# Reading an antibody interface, one mutation at a time

We start with the surface that the binder covers. It combines two features: the very beginning of the target chain, running into a strand, and a helix studded with acidic and basic side chains. So the binder meets exposed backbone and small side chains on one side, and dense, mixed charge on the other.

The target is a metalloprotease from Amnibacterium, and the sequence shown may be one domain of it. The binder is an antibody Fv, with heavy chain H: and light chain L:. Every pose, contact and ranking here comes out of a model; nothing has been measured.

Target sequence: MSVLRVVVTRSGGFAGLTATTEVDDPDEAERITEAVHRAAGSPAGNRRDDFVYEFTIVTTTETEHVELTGAQVPAEVRARLR

Starting binder: VH: EVQLQQSGTVLARPGTSVKMSCKASGYTFTNYKIHWVKQRPGQGLEWIGSIFPLTGYKNYKQKFKGKAKLTAVTSASTAYMEVNSLTNEDSAVYYCTRKEYYPGLDYWGQGTLVTVSA VL: DIQMTQTTSSLSASLGDRVTIGCRASQDVEFFLNWYQQKPDGAVRLLIYYADNRQSGVPSRFSGSGSGTHFSLTISNLEQEDIGTYFCHQSASAQQTFGSGTKLEIK

Structure prediction before any mutation:
């Protein structure tokens, strides 16, 4: 299967704010999904912030939901939510 | 069984174009990207670009923009690559390969040999 | 443009040997590094994806390691069928690139 798009929602943090971004480029969305799945297989590290990141991964056959902490999130995803 | 069957050897003259095919079977063609890779005689692999048949999205290596054209016919489960303005530098084996989002380029065609000679 | 360097262009080894093939990236590619084998007849197959994951059907004597800019492929207990050329490949950038290849021969 192939990734069509990824939606990332960051919530929580000091002010309790929510931010959302959508990655519609199929190559970039695929790369982000690959990083998310690798990170989800690892123990959560130090929390650099109080945010929770929810990834909604839309593929050609299904939609996945993966939750990560800030320490697990790929740097390029964090940059998109500034 | 996943298979990518590529079209046969082409002998071409300089300045012409060649269009080669990559017919997919054993999986849902539109759900996977197809990548194309060039290999000149005695040399390594060079990535050309990719096409996502479901959306028509294409990505080309910069040097191949305008040189190579990727298309797909979903009803025939077939991807195509056309290489224009042929020179001796285009003499190569050209591979098509399927991209799975976890394992990478997991299935490869057998290659199409293109020979450009005066 | 991310350059992929395989310093060793050819390697001779004996059956049963343990061989290691190196690959370096000019920029950080994280774990987006894959290894392919090309047999002498030209057939290409995926061996390792994301630096250290072995593809289904690939013998356990193949392993990958590394992250960032330095990577290696190790073949333990070398067999005759392992003759071929090995390529690293980065998929971290939209402009994908392969290493120049390392040809493995049995002496």

Numbering simply runs along each chain as shown. In the starting pose, the heavy chain covers target Met1 to Leu4 and the helix start around Pro26, Asp27 and Glu30. The light chain sits further along the helix, near Arg31, Glu34 and Arg38. Each variant is built on the best design so far, and a mutation is carried forward only if its variant takes over that title. Try guessing each result before you hear it.

## 1. H:glutamate 100 to leucine, H:tyrosine 101 to leucine

Both residues sit in the third heavy-chain loop. H:Glu100 hydrogen-bonds to the backbone of target Met1, while H:Tyr101 packs against Met1, Ser2, Val3 and Glu30.

Predicted affinity is essentially unchanged, so the starting design stays in place. H:Leu100 now only grazes Met1 and Glu34, and H:Leu101 packs on Val3 and Thr33. Perhaps the new greasy contacts offset the lost polar one, but the pair can't be separated here.

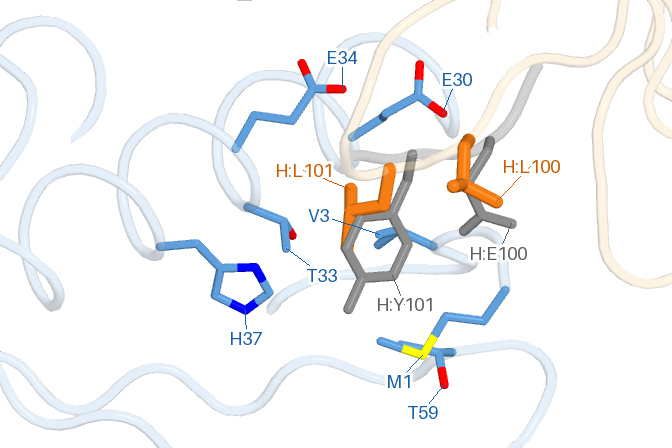
Close-up of H:tyrosine 101 to leucine and H:glutamate 100 to leucine near target Met1, Val3, Glu30 and Glu34, with old side chains gray, new ones orange and target residues blue. Dashes in these pictures mark polar contacts in a single prediction; only those that persist from model to model count as bonds in the text.

## 2. L:phenylalanine 32 to arginine

This position is in the first light-chain loop, facing the helix. The phenylalanine packs on target Arg31 and Glu34.

The mutation is predicted to strengthen binding, and this variant becomes the best design so far. L:Arg32 still packs on Arg31, hydrogen-bonds to its backbone, and forms salt bridges with Glu34 and Glu76. The likely reason is charge: a positive side chain suits two acidic neighbors better than a neutral ring does.

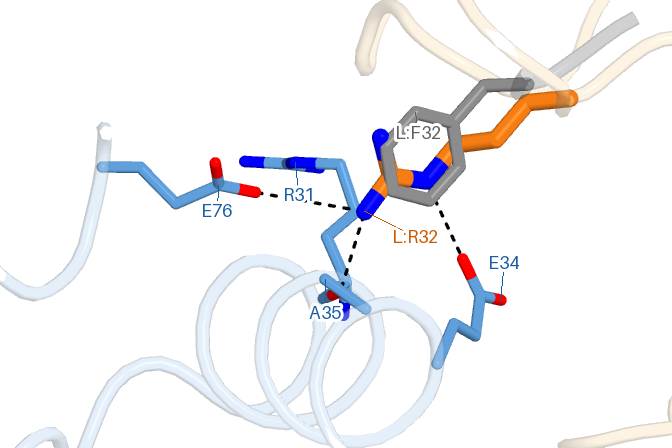
Close-up of L:phenylalanine 32 to arginine, with target Arg31, Glu34, Ala35 and Glu76.

## 3. H:lysine 99 to threonine, L:arginine 32 to lysine

H:Lys99, in the third heavy-chain loop, makes salt bridges with target Glu30 and Glu34. L:Arg32 has the contacts we have just seen, with Arg31, Glu34 and Glu76.

This variant is inferior by the score, and by a large margin, so neither mutation is kept. The model gives no reliable pose, so the new contacts are unknown. Threonine does remove a positive charge that faced two glutamates, which may contribute. Lysine keeps its charge, and its share of the loss can't be told.

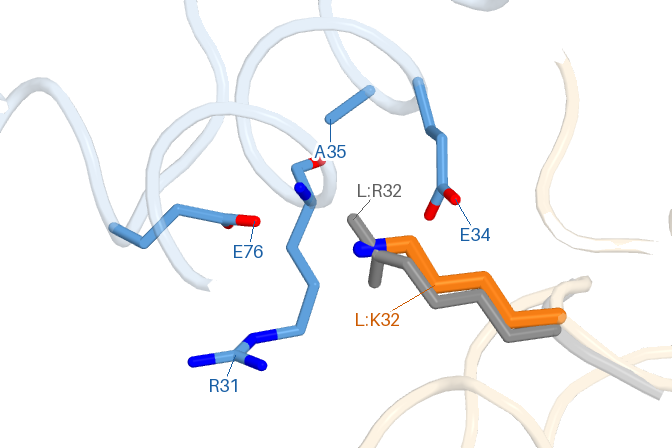
Close-up of L:arginine 32 to lysine, the variant laid onto the earlier design's pose, with target Arg31, Glu34, Ala35 and Glu76.

## 4. H:tyrosine 101 to lysine, L:aspartate 52 to serine

In the current pose, H:Tyr101 packs on target Met1, Val3, Glu30, Thr33 and His37, and hydrogen-bonds to His37 and Glu64. Its backbone also pairs with that of Met1. L:Asp52, in the second light-chain loop, forms a salt bridge with Arg38.

The combination is expected to reduce affinity, and the best design so far is retained. No trustworthy pose emerges, so we can't list what replaces those contacts. Serine cannot supply the negative charge that faced Arg38, and lysine lacks tyrosine's ring; either change could matter.

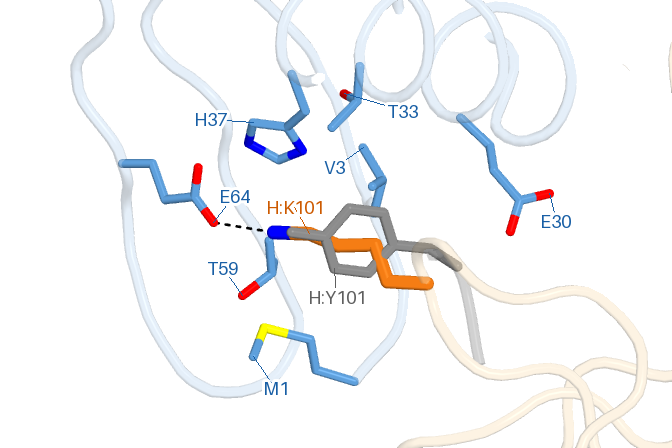
Close-up of H:tyrosine 101 to lysine, with target Met1, Val3, Glu30, Thr33, His37 and Glu64.

## 5. H:tyrosine 32 to lysine, H:tyrosine 102 to aspartate

H:Tyr32, in the first heavy-chain loop, packs on target Met1 and hydrogen-bonds to its backbone. H:Tyr102, in the third loop, makes only a marginal contact with His37.

Predicted affinity decreases, and both mutations are dropped. Neither new residue holds a lasting contact with the target, and the backbone hydrogen bond from H:Asn31 to Thr60 disappears too. Losing the aromatic contact at Met1 is a plausible cause, though the aspartate may also play a part.

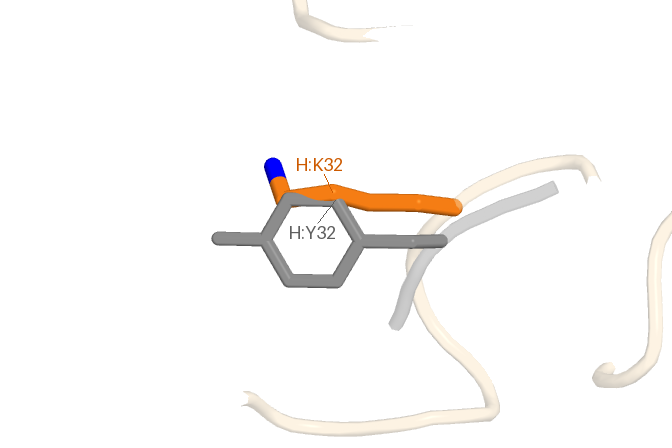
Close-up of H:tyrosine 32 to lysine, the old binder laid onto the new pose, with no target residue close enough to be drawn.

## 6. H:tyrosine 101 to arginine

Here the central tyrosine of the third heavy-chain loop changes alone. It still packs across target Met1, Val3, Glu30, Thr33 and His37, with hydrogen bonds to His37 and Glu64.

The mutation is expected to hurt, and the tyrosine stays. Again there is no dependable pose from which to read new contacts. An inference from chemistry is that a charged, flexible chain is a poor substitute for an aromatic ring beside Met1 and Val3, even with glutamates nearby.

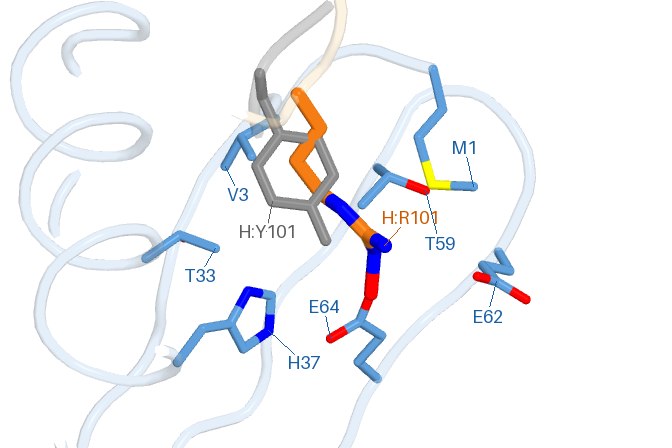
Close-up of H:tyrosine 101 to arginine, with target Met1, Val3, Thr33, His37, Glu62 and Glu64.

## 7. H:glutamate 100 to leucine

This mutation appeared in the first variant alongside a second one; now it stands alone, on a different background. H:Glu100 packs on target Met1 and hydrogen-bonds to its backbone.

On its own, it is predicted to weaken binding, and the glutamate is retained. H:Leu100 still packs on Met1, but the hydrogen bond is gone. That lost polar contact is the likely reason, since leucine's side chain cannot form one.

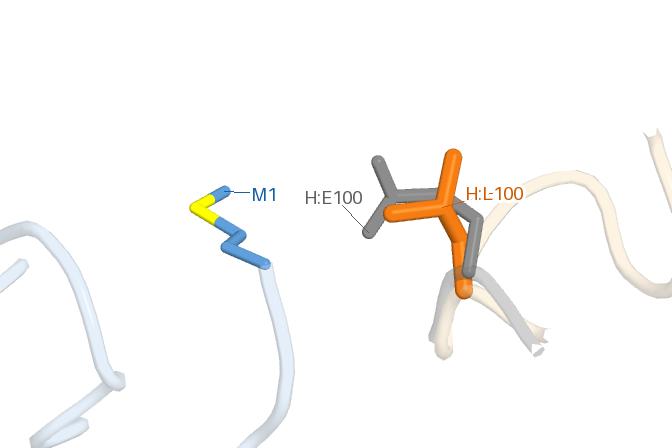
Close-up of H:glutamate 100 to leucine, with target Met1.

## 8. H:tyrosine 57 to serine

H:Tyr57 lies in the second heavy-chain loop, over the start of the helix. It hydrogen-bonds to target Asp25 and packs on Pro26.

By the score, the variant is neither superior nor inferior in any clear way, and the tyrosine remains. H:Ser57 makes no lasting contact. On the light chain, L:Arg32 loses its salt bridge with Glu76 and lies close to Arg31, while L:Glu30 no longer sits beside the like-charged Glu76. These contacts don't explain why so much can go at so little predicted cost.

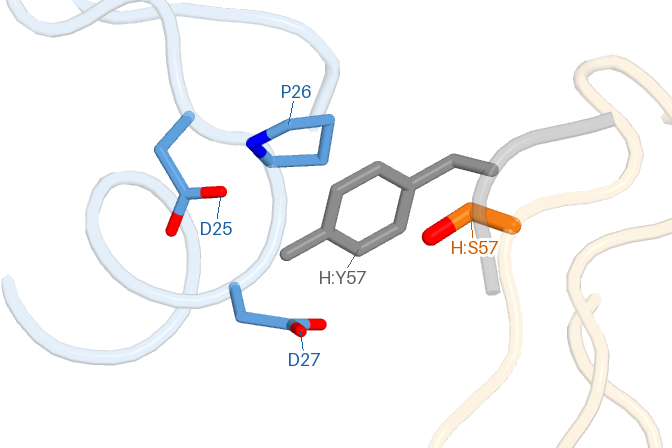
Close-up of H:tyrosine 57 to serine, with target Asp25, Pro26 and Asp27.

## 9. L:tyrosine 50 to histidine, L:alanine 92 to glycine

L:Tyr50, in the second light-chain loop, packs on target Glu34 and hydrogen-bonds to it, while its backbone hydrogen-bonds to Arg38. L:Ala92, in the third loop, just brushes Arg31.

Together the mutations are expected to enhance affinity, and both are carried forward in a new best design so far. L:His50 keeps the packing on Glu34 but loses both hydrogen bonds, and L:Gly92 brushes Arg31 as before. The listed contacts shrink, so they don't account for the gain, nor can it be assigned to either mutation.

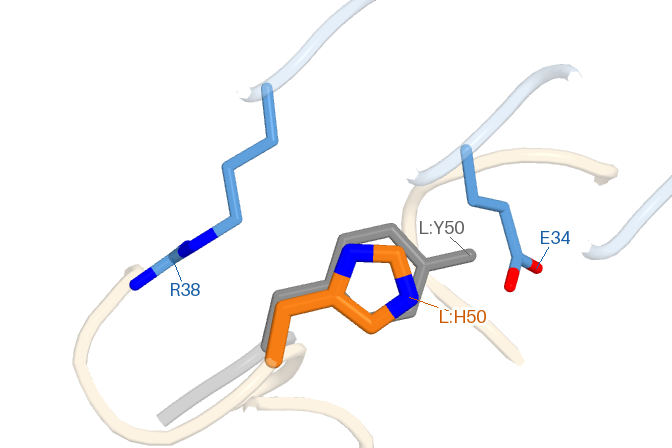
Close-up of L:tyrosine 50 to histidine, with target Glu34 and Arg38.

## 10. H:leucine 54 to phenylalanine, H:threonine 55 to histidine

Both positions are in the second heavy-chain loop, near the target's first strand. H:Leu54 packs on target Leu4, which H:Thr55 touches only lightly.

Predicted affinity holds level, so the best design so far is unchanged. H:Phe54 packs on Leu4 and Thr60, and H:His55 makes light contact with Leu4 and Pro26. Meanwhile, H:Tyr101 loses its backbone pairing with Met1. The added surface may be balanced by that loss.

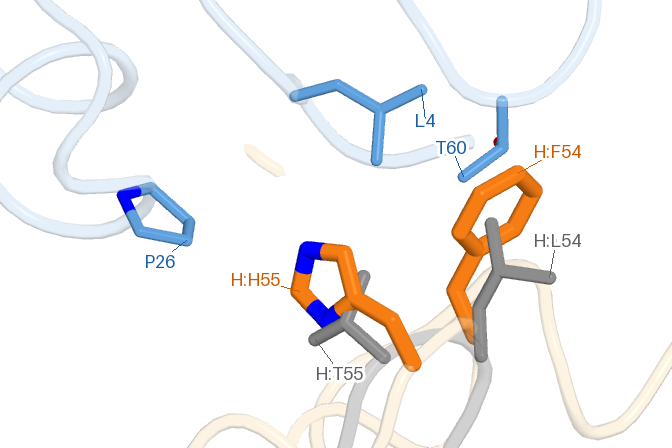
Close-up of H:leucine 54 to phenylalanine and H:threonine 55 to histidine, with target Leu4, Pro26 and Thr60.

## 11. H:tyrosine 32 to phenylalanine, L:serine 91 to proline

H:Tyr32 packs on target Met1 and hydrogen-bonds to its backbone. L:Ser91, in the third light-chain loop, has slight contact with Arg31.

This variant is predicted to weaken binding, and neither mutation is kept. H:Phe32 still packs on Met1 but has no hydroxyl, so the hydrogen bond is gone. L:Pro91 loses its slight contact, and L:Arg32 moves close to the like-charged Arg31. The missing hydroxyl is a reasonable suspect, but the proline could be equally to blame.

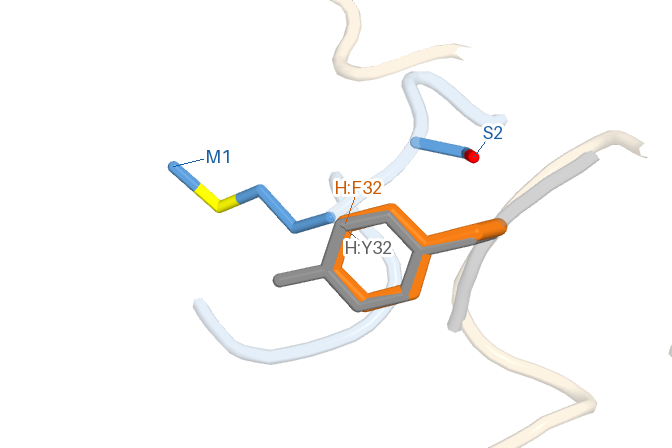
Close-up of H:tyrosine 32 to phenylalanine, with target Met1 and Ser2.

## 12. L:arginine 32 to tyrosine, L:histidine 50 to tyrosine

L:Arg32 holds target Arg31 and bridges to Glu34 and Glu76. L:His50 packs on Glu34; the mutation here restores the starting tyrosine.

Predicted affinity decreases, so arginine and histidine both stay. L:Tyr32 packs on Arg31 and Glu34 and keeps the hydrogen bond to Arg31's backbone, but has no charge for salt bridges. L:Tyr50 regains its hydrogen bonds to Glu34 and Arg38. The lost positive charge at position 32 probably matters, though the two changes are not separated.

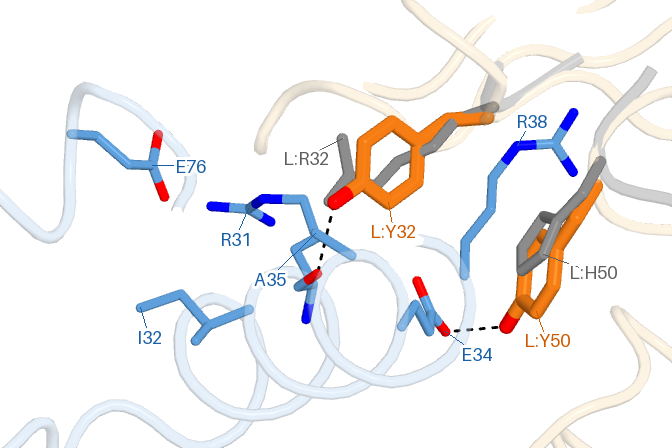
Close-up of L:arginine 32 to tyrosine and L:histidine 50 to tyrosine, with target Arg31, Glu34, Arg38 and Glu76.

## 13. H:asparagine 31 to alanine, H:phenylalanine 52 to tyrosine

H:Asn31, in the first heavy-chain loop, packs on target Thr60 and uses its backbone to hydrogen-bond with Ser2 and Thr60. H:Phe52, in the second loop, packs on Ser2, Leu4, Pro26 and Thr60.

The pair is inferior by the score and is set aside. H:Ala31 keeps the backbone hydrogen bonds but loses the packing on Thr60, while H:Tyr52 packs on the same four residues as before. The smaller side chain at 31 is one possible cause, but the change at 52 can't be ruled out.

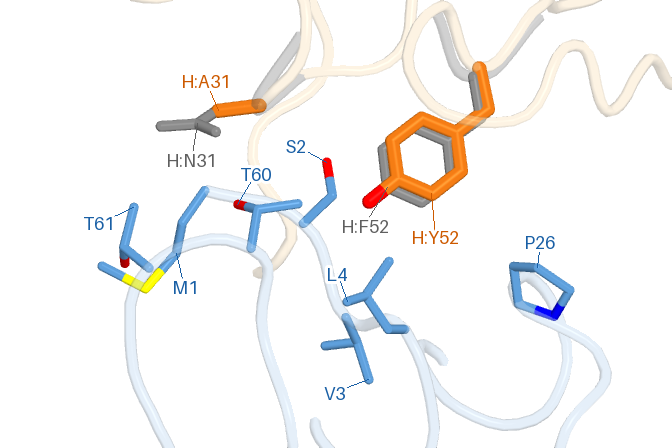
Close-up of H:phenylalanine 52 to tyrosine and H:asparagine 31 to alanine, with target Ser2, Leu4, Pro26 and Thr60.

## 14. H:phenylalanine 52 to leucine, H:proline 103 to valine

H:Phe52 has the same four packing partners: target Ser2, Leu4, Pro26 and Thr60. H:Pro103, in the third heavy-chain loop, has no lasting contact with the target.

The pair is expected to help, and both mutations enter the best design so far. H:Leu52 packs only on Ser2, and H:Val103 still makes no lasting contact. Nearby, H:Leu54 now packs on Thr60 and H:Tyr102 on Glu34, but H:Lys33 loses its hydrogen bond to Pro26's backbone and L:Arg32 its salt bridge with Glu76. This mixed balance doesn't explain the gain.

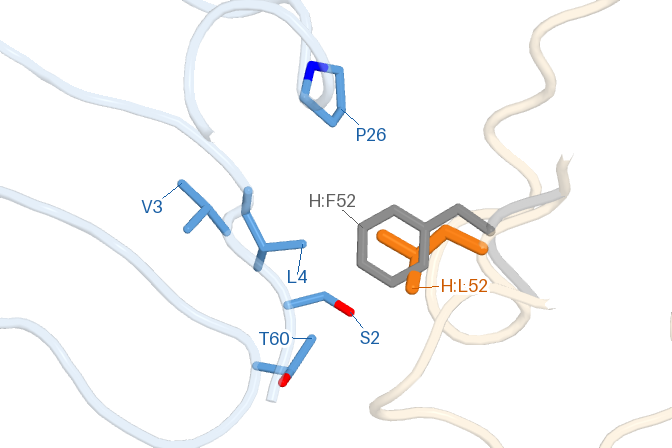
Close-up of H:phenylalanine 52 to leucine, with target Ser2, Leu4, Pro26 and Thr60.

## 15. H:threonine 55 to tyrosine, H:glutamate 100 to asparagine

H:Thr55 grazes target Leu4. H:Glu100 hydrogen-bonds to the backbone of Met1.

Together these are expected to reduce affinity, and neither is kept. H:Tyr55 packs on Leu4, but H:Asn100 only skims Met1. Around them, H:Leu54 shifts from Thr60 to Leu4, H:Lys33 gains a backbone hydrogen bond to Ser2, and H:Tyr101 exchanges hydrogen bonds to the backbone of Thr33 and Glu34 for one to Glu64. The weakened contact at Met1 may contribute, as asparagine is shorter than glutamate and uncharged.

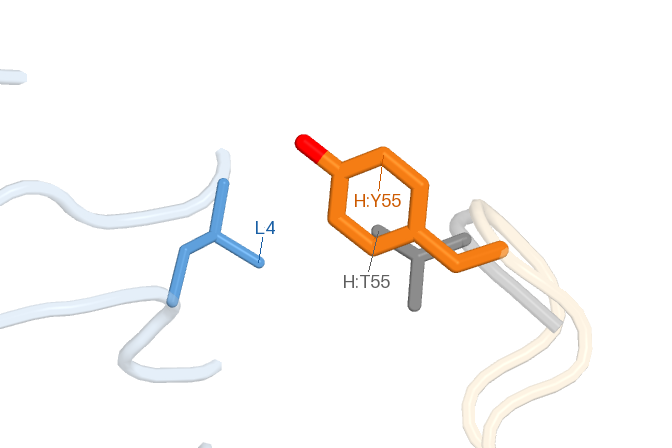
Close-up of H:threonine 55 to tyrosine, with target Leu4.

## 16. H:asparagine 59 to histidine, H:tyrosine 101 to isoleucine

H:Asn59, in the second heavy-chain loop, hydrogen-bonds to target Asp27. H:Tyr101 packs on Met1, Val3, Glu30, Thr33, Glu34 and His37, and hydrogen-bonds to His37 and to the backbone of Thr33 and Glu34.

The variant is predicted to weaken binding, and both original residues stay. H:His59 barely reaches Asp27. H:Ile101 still packs on Met1, Val3, Glu30 and Glu34, but loses its contacts with Thr33 and His37 and the side-chain hydrogen bonds. Isoleucine is greasy but has no polar group, a likely part of the loss alongside the change at 59.

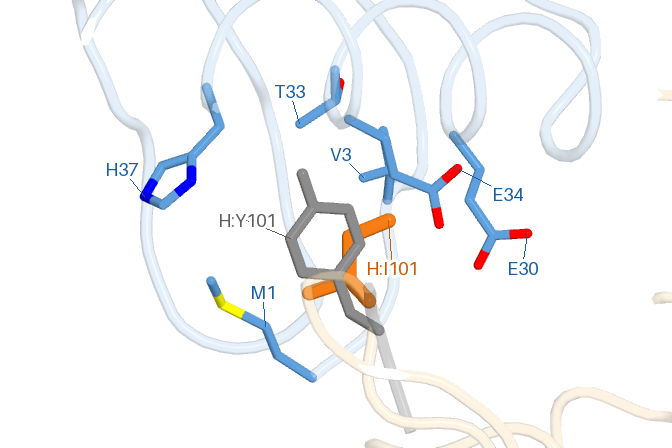
Close-up of H:tyrosine 101 to isoleucine, with target Met1, Val3, Glu30, Thr33, Glu34 and His37.

## The design that stands at the end

The overall best is variant 14. It differs from the start by L:Arg32, L:His50, L:Gly92, H:Leu52 and H:Val103, and its predicted improvement over the start is large.

Final binder: VH: EVQLQQSGTVLARPGTSVKMSCKASGYTFTNYKIHWVKQRPGQGLEWIGSILPLTGYKNYKQKFKGKAKLTAVTSASTAYMEVNSLTNEDSAVYYCTRKEYYVGLDYWGQGTLVTVSA VL: DIQMTQTTSSLSASLGDRVTIGCRASQDVEFRLNWYQQKPDGAVRLLIYHADNRQSGVPSRFSGSGSGTHFSLTISNLEQEDIGTYFCHQSGSAQQTFGSGTKLEIK

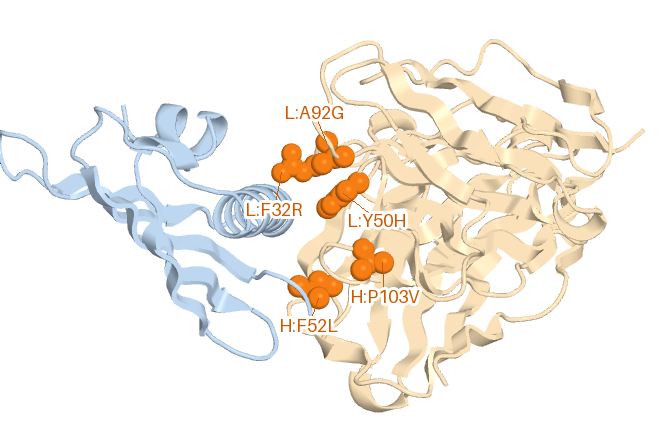
The whole final complex, with the target pale blue, the binder pale orange and the side chains that differ from the start as orange spheres.

## What this target wants from a binder

At the target's first residues, the predictions favor H:Glu100, which hydrogen-bonds to the backbone of Met1; leucine alone ranks worse there. H:Tyr32 meets the same residue, and both replacements rank lower, though each came with a partner. H:Tyr101 seems to want an aromatic ring with a polar tip. Arginine alone is predicted to hurt, and lysine and isoleucine fall short in pairs. Leucine held level, but only together with leucine at 100 in the starting design.

Along the helix, the predictions favor positive charge facing the glutamates. L:Arg32 is the clearest case: it outranks phenylalanine on its own. H:Lys99 faces Glu30, and the one variant that removed it fell far behind, though L:Arg32 changed too. H:Lys33 bridges Asp27 and Glu30 but was never varied.

Other positions teach caution. Leucine at H:52 and histidine at L:50 arrived in improved pairs, without contacts that explain why. H:Tyr57 touches the target, yet serine there costs little by prediction.

So the predictions favor keeping the polar contacts at Met1, the tyrosine at H:101 and the basic residues facing the glutamates. They advise against a charged side chain at H:101, and against assuming that a longer list of contacts means a better predicted affinity.